The starting design was a nanobody lying across a largely helical face of the ParE toxin, from a type II toxin-antitoxin system (parDE) of Maricaulis. All structures and binding effects described here were predicted by computation, and none was measured.

Target: MFQLVLTRPALDDLDHIARYIYTETGSIAAAQGFLEKLLARSRSMAASPFELGRPREELGPGIRSSVVGNYLIMTRYQGDVLLVLRYVEGHRALAHLLDEPPDP

Starting nanobody: QVQLVESGGGLVQAGGSLRLSCAASGITSDLLWMGWYRQAPGKERELVAGIFTSSGSTYYADSVKGRFTISRDNAKNTVYLQMNSLKPEDTAVYYCAAWFVNLPNPLYWGQGTQVTVSS

Co-folded model of the target and the binder:
Amino acid sequence: MFQLVLTRPALDDLDHIARYIYTETGSIAAAQGFLEKLLARSRSMAASPFELGRPREELGPGIRSSVVGNYLIMTRYQGDVLLVLRYVEGHRALAHLLDEPPDP
Amino acid sequence: QVQLVESGGGLVQAGGSLRLSCAASGITSDLLWMGWYRQAPGKERELVAGIFTSSGSTYYADSVKGRFTISRDNAKNTVYLQMNSLKPEDTAVYYCAAWFVNLPNPLYWGQGTQVTVSS
Repeated sequence: MFQLVLTRPALDDLDHIARYIYTETGSIAAAQGFLEKLLARSRSMAASPFELGRPREELGPGIRSSVVGNYLIMTRYQGDVLLVLRYVEGHRALAHLLDEPPDP
Repeated sequence: QVQLVESGGGLVQAGGSLRLSCAASGITSDLLWMGWYRQAPGKERELVAGIFTSSGSTYYADSVKGRFTISRDNAKNTVYLQMNSLKPEDTAVYYCAAWFVNLPNPLYWGQGTQVTVSS
């Protein structure tokens, strides 16, 4: 079992996602419903005795990702803590994170 | 445990103002969002206004934009709803709600405070 901790960037991501959904749908209920999917998955991961998510060592030591809809939950396990680093839009966000400058 | 305590409701004439307060206590470090819902007799509970604790971003129902303002006192985990230019249609029980990240229930509710706007 792990203690769930959200970083400031992760909390800012949730705010941004909620605002995006509200702007697209006109529905606060839709925004709340989706954020709860992300948060419920995060809580479920912390309740697991196992480290969950796909390893993403290319992004840093211990970083893992888990899919929820079109979004990824980026995490790091540190001792008894499951740290949520980011909530990001799926494949587009991964490609962006893995992109290197065309020429240094 | 988590408690939400509302205050500030009452009877007011149309065109008047009221300020509602809601103080959250208990496990407040996981507080993501606070807001106000209202429920008139025979109607469903509806979101009126909300605020995210991280960014301070606010949301308003169309029916209250320009008349109501939500704000937060960072030092006390307290949210306020300033209600101006009140109309009889604003008559309802107003409920404070809070969204805590680590708790099993997505929203926690206060007991409600009555707002009555007479013509």

Residues are numbered sequentially along each chain, without an antibody numbering scheme. The nanobody's CDR2 hydrogen-bonded to toxin D12 and D15 and rested against the stretch from A18 to Y22. Its CDR3 covered toxin L6, L35, E36 and L39 and reached L4 and R43, while its framework met toxin I28 and Q32. Each variant was made from, and compared with, the best design so far, called the baseline. All edits were to the nanobody.

S54D replaced a CDR2 serine that hydrogen-bonded to toxin D12. The modelled interaction became much weaker, and no reliable pose emerged. A carboxylate here would probably be repelled by toxin D12 and D15.

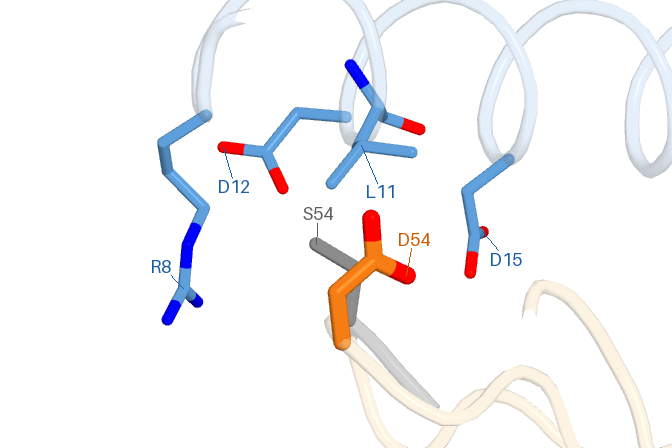
S54D laid onto the earlier design's pose, with the old side chain gray, the new one orange and toxin R8, L11, D12 and D15 blue. Each close-up shows one of several predicted models, with close polar atoms joined by dashes; some don't hold up in repeat predictions, and the text doesn't count them.

L32N changed a CDR1 leucine that grazed toxin L11, L14, L35 and L39. The calculation strongly disfavored it and could not place the nanobody with confidence. Burying an amide among leucines likely costs hydration without supplying hydrogen-bond partners.

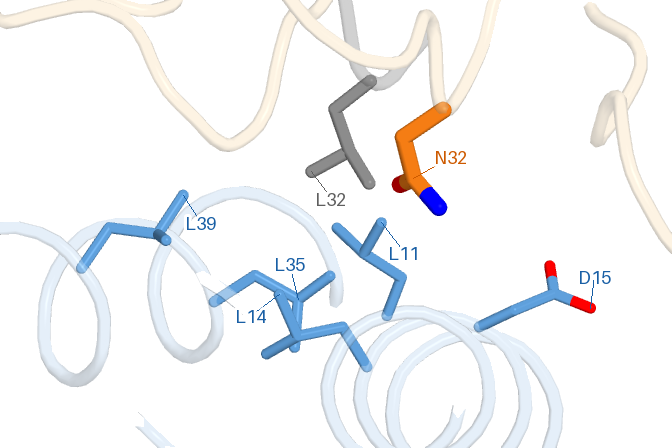
L32N with toxin L11, L14, L35 and L39.

S54R put arginine in place of the serine bonded to toxin D12. It came out ahead in the prediction and became the baseline. The arginine formed a salt bridge with D12 and lay along toxin L11, D12 and D15, although nanobody Y59 stopped packing against toxin R19. Together with the aspartate result, this suggested that the acidic patch rewards positive charge.

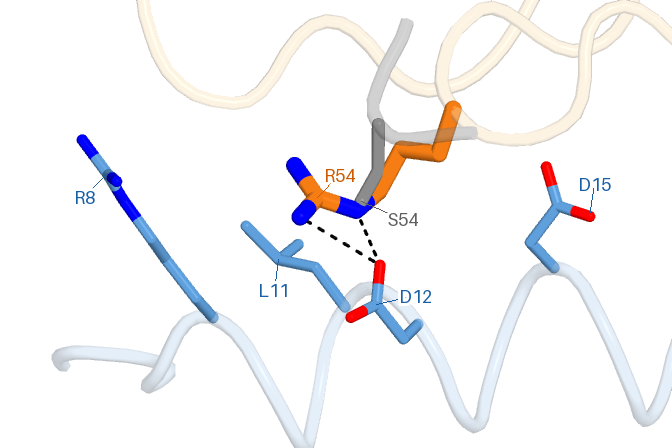
S54R with toxin R8, L11, D12 and D15.

T58A trimmed a CDR2 threonine that had no lasting contact with the toxin. The modelled interaction grew stronger, and the edit was kept. Alanine made no steady contact either, and nanobody R54 lost its packing against toxin D12, so the contacts do not explain the gain.

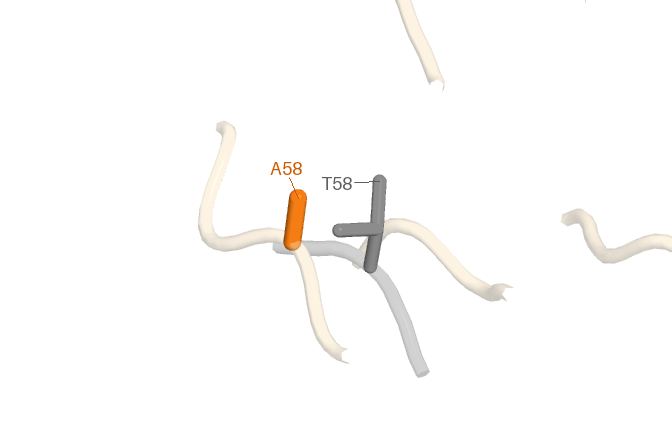
T58A, with no toxin residue near enough to draw.

W33D and V101Y were tried together. In the baseline, W33 of CDR1 rested on toxin I28, and V101 of CDR3 on toxin L14 and L39. The pair fell far behind in the prediction, with no dependable pose. Either a charge beside a nonpolar surface or a bulky ring among leucines could have been responsible.

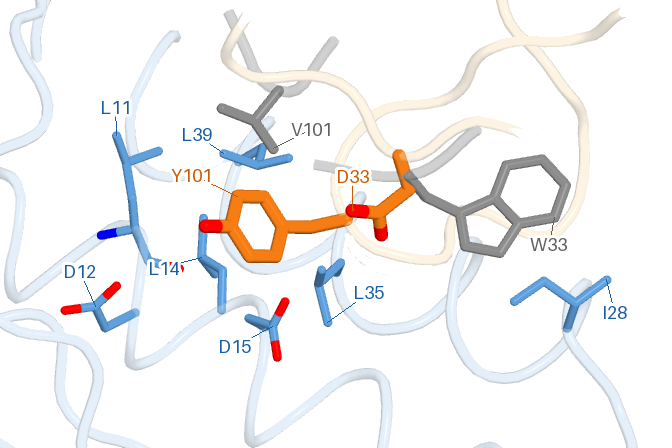
W33D and V101Y laid onto the earlier design's pose, with toxin L14, I28, L35 and L39.

S29R lengthened a CDR1 residue that only brushed toxin L11. This variant was heavily disfavored by the calculation. The arginine found no steady partner, and the pose shifted. Nanobody S57 and Y59 gained contacts with toxin R19, and Y59 with toxin I28, while nanobody L32, W33 and F52 lost their packing on toxin D15, I28 and R19, respectively. The rearrangement may have cost more than it returned.

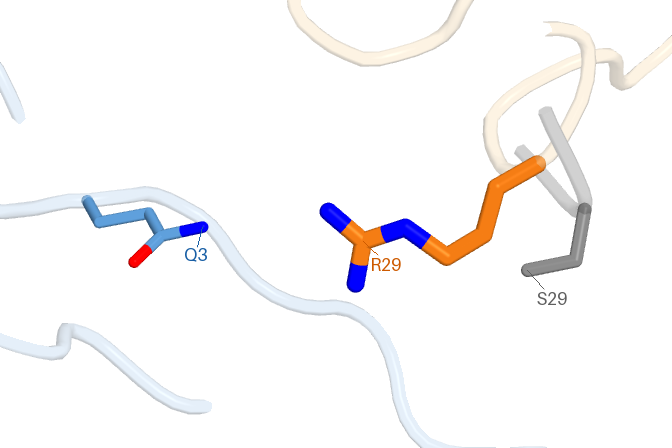
S29R, with the old binder laid onto the new pose and toxin Q3 drawn.

The next variant combined S57N in CDR2 with W99L and N102Q in CDR3. Beforehand, S57 skimmed toxin R19, W99 lay against toxin A31, Q32 and L35, and N102 had no stable contact. The calculation favored the combination, which became the baseline. N57 hydrogen-bonded to toxin D15, L99 met toxin L39, and Q102 both packed against toxin L4 and bonded to its backbone.

The pose also moved. Nanobody F52 gained toxin L35 and Y59 gained toxin R19 and I28, while the same L32, W33 and F52 contacts were lost as with S29R. Those losses were therefore tolerable here, perhaps because the new hydrogen bonds compensated, but no single edit can be credited.

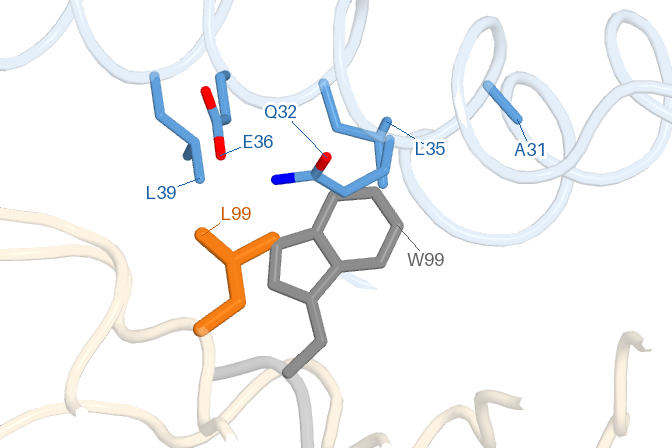
W99L with toxin A31, Q32, L35, E36 and L39.

L103F enlarged a CDR3 residue whose backbone hydrogen-bonded to toxin R43. The modelled interaction was essentially unchanged, and the baseline stood. Phenylalanine kept the same bond, as is plausible for a contact made through the main chain.

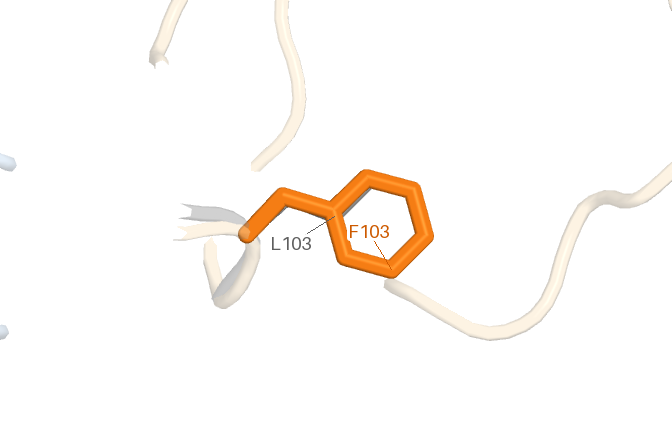
L103F, with no toxin residue within drawing range.

S55I replaced a CDR2 serine that hydrogen-bonded to toxin D15. The variant came out behind in the prediction. Isoleucine pressed against toxin D12 and D15, but it had no hydroxyl to offer, and covering carboxylates with hydrocarbon was probably a poor exchange.

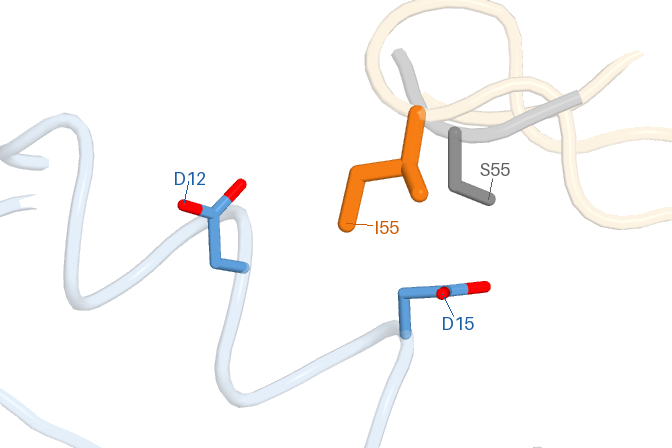
S55I with toxin D12 and D15.

F52I in CDR2 was paired with N105R in CDR3. The phenylalanine had spanned toxin L14, D15, A18 and L35, whereas the asparagine had no regular partner. The modelled interaction strengthened, and both edits were carried forward. I52 packed only on toxin D15, and R105 lightly touched toxin R43. Elsewhere, nanobody Y59 gained toxin A18 and L99 gained toxin L35. The smaller residue at 52 may have let these neighbors settle closer, though the two edits were not separated.

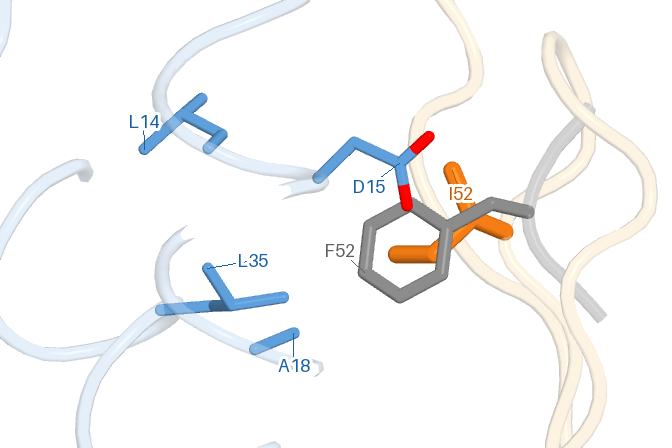
F52I with toxin L14, D15, A18 and L35.

Q102F exchanged the CDR3 glutamine that lay against toxin L4 and bonded to its backbone. The prediction put it far behind the baseline. The ring still touched L4, but the hydrogen bond vanished, and nanobody V101 lost contact with toxin L39. This strand seemed to need a polar partner as well as packing.

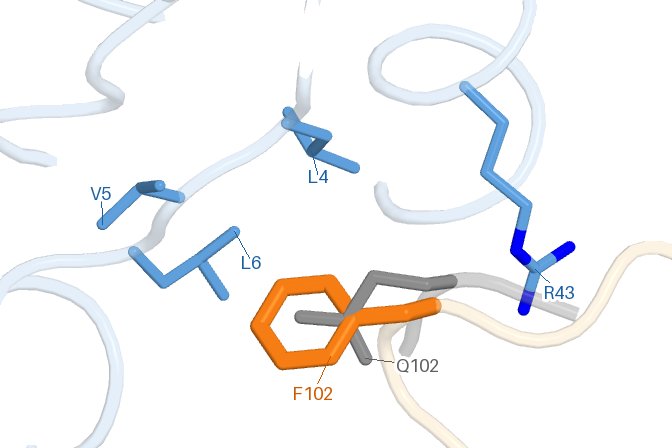
Q102F with toxin L4, V5, L6 and R43.

V101I and L103A came together in CDR3. Both original residues bonded to toxin R43 through their backbones, and V101 also rested on toxin L6 and L39. The calculation disfavored the pair. I101 preserved the valine's contacts, but A103 lost its bond and only grazed R43, suggesting that the loop had loosened there.

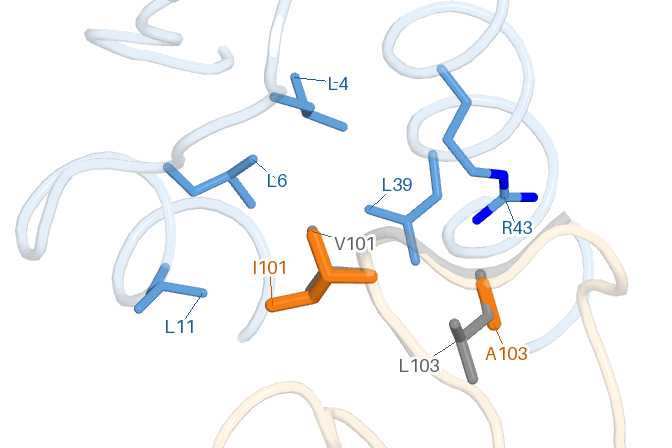
V101I and L103A with toxin L4, L6, L39 and R43.

L32Q returned to the CDR1 leucine, which by now packed against toxin L14 and L39. The modelled interaction weakened. Glutamine held on to L39 but lost L14. Like asparagine before it, the amide appeared ill suited to this hydrophobic patch.

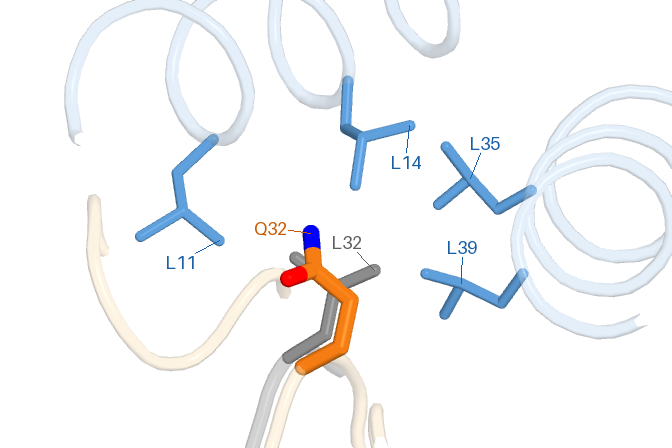
L32Q with toxin L11, L14, L35 and L39.

I52K, L99M and L103W were combined in one variant. I52 had touched toxin D15, L99 had covered toxin L35, E36 and L39, and the backbone of L103 had bonded to toxin R43. The calculation disfavored it by a wide margin and yielded no trustworthy pose. A buried lysine or a crowding tryptophan might explain this, but the cause could not be assigned.

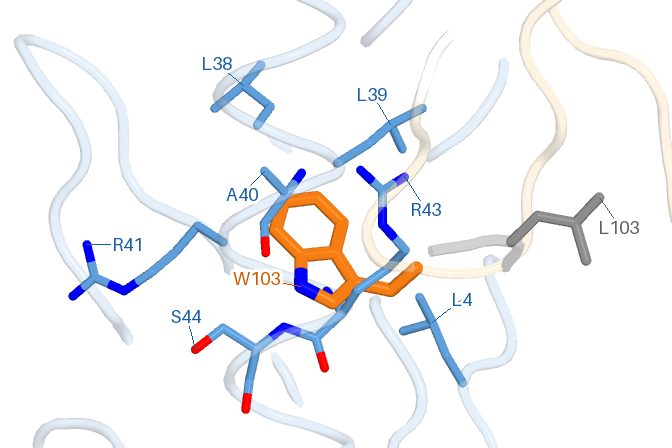
L103W laid onto the earlier design's pose, with toxin L4, L39, R43 and S44.

Y59R replaced the CDR2 tyrosine that lay across toxin A18, R19, Y22 and I28 and bonded to the backbone of R19. The modelled interaction weakened sharply, leaving the pose uncertain. Arginine probably could not reproduce the ring's broad packing, and it would bring positive charge near toxin R19.

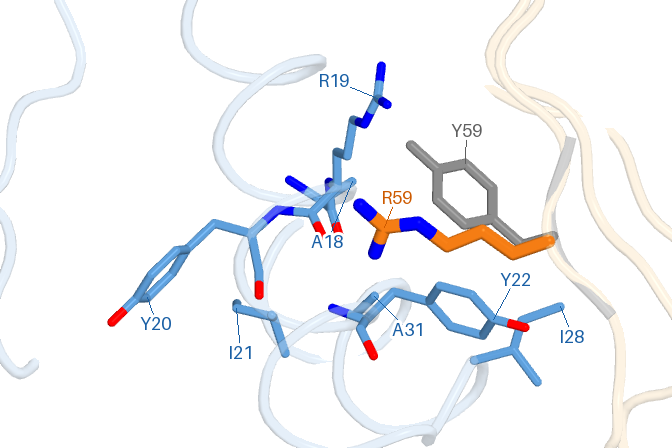
Y59R laid onto the earlier design's pose, with toxin A18, R19, Y22 and I28.

V101I was then tried alone, on the valine that met toxin L6, L39 and R43. It came out level in the prediction, so valine stayed. Isoleucine made the same contacts, which pointed to L103A as the likely liability in the earlier pair. Leucine or phenylalanine at 103 may support the backbone bond in a way that alanine cannot.

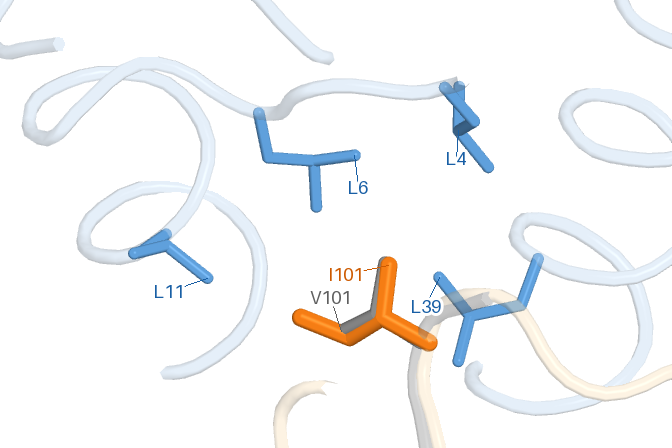
V101I with toxin L4, L6, L11 and L39.

W33L and I52N altered the CDR1 tryptophan, now resting on toxin Q32, and the CDR2 isoleucine beside toxin D15. This variant came out well behind in the prediction and had no convincing pose. Loss of the large ring or added polarity at 52 could each have undermined the packing.

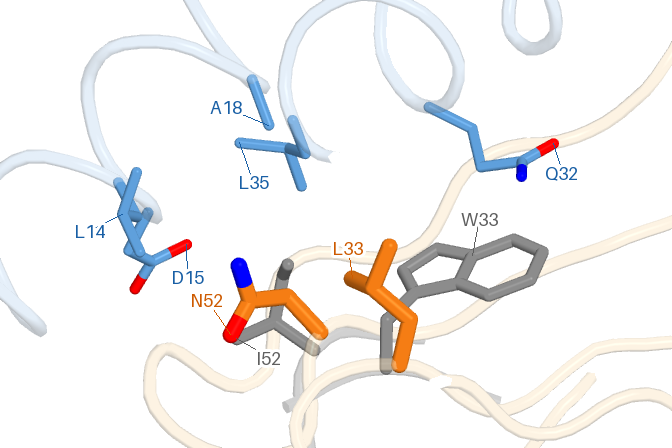
W33L and I52N laid onto the earlier design's pose, with toxin D15, A18, Q32 and L35.

The best design overall carried F52I, S54R, S57N, T58A, W99L, N102Q and N105R. Its modelled interaction was much stronger than that of the starting design, and its interface was predicted with confidence.

Final nanobody: QVQLVESGGGLVQAGGSLRLSCAASGITSDLLWMGWYRQAPGKERELVAGIITRSGNAYYADSVKGRFTISRDNAKNTVYLQMNSLKPEDTAVYYCAALFVQLPRPLYWGQGTQVTVSS

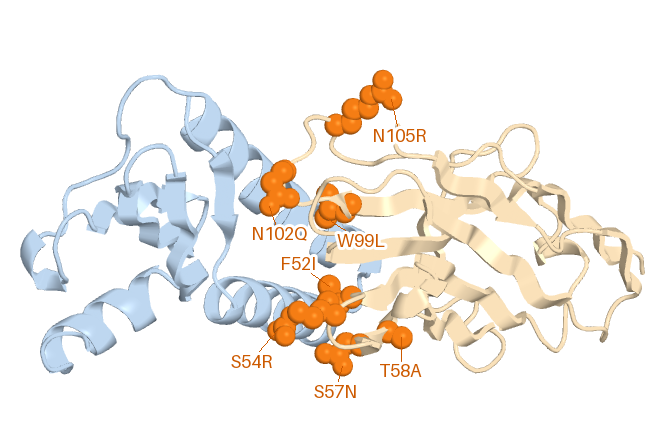
The final complex, with the toxin pale blue, the nanobody pale orange and the side chains that differ from the start as orange spheres.

The predictions favored a binder that matched each part of this toxin's surface. At the acidic patch of toxin D12 and D15, they favored arginine at nanobody position 54, despite the nearby toxin R8, and a hydrogen-bonding serine at 55, with asparagine at 57 also bonding to D15. Over toxin L6, L14, L35 and L39, the best design placed aliphatic side chains: leucine at nanobody 32 and 99, and valine at 101, where isoleucine served equally well.

On one flank, the calculation favored tyrosine at nanobody 59 against toxin A18, R19, Y22 and I28. On the other, it favored glutamine at 102 for the backbone of toxin L4, and leucine or phenylalanine at 103, where the CDR3 backbone met toxin R43. It disfavored an acid at 54, amides at 32, hydrophobic replacements for the hydrogen-bonding residues at 55 and 102, and arginine at 29 or 59. Every variant that removed nanobody W33 or put a polar residue at 52 also fell far behind in the prediction, although those edits were never tested alone.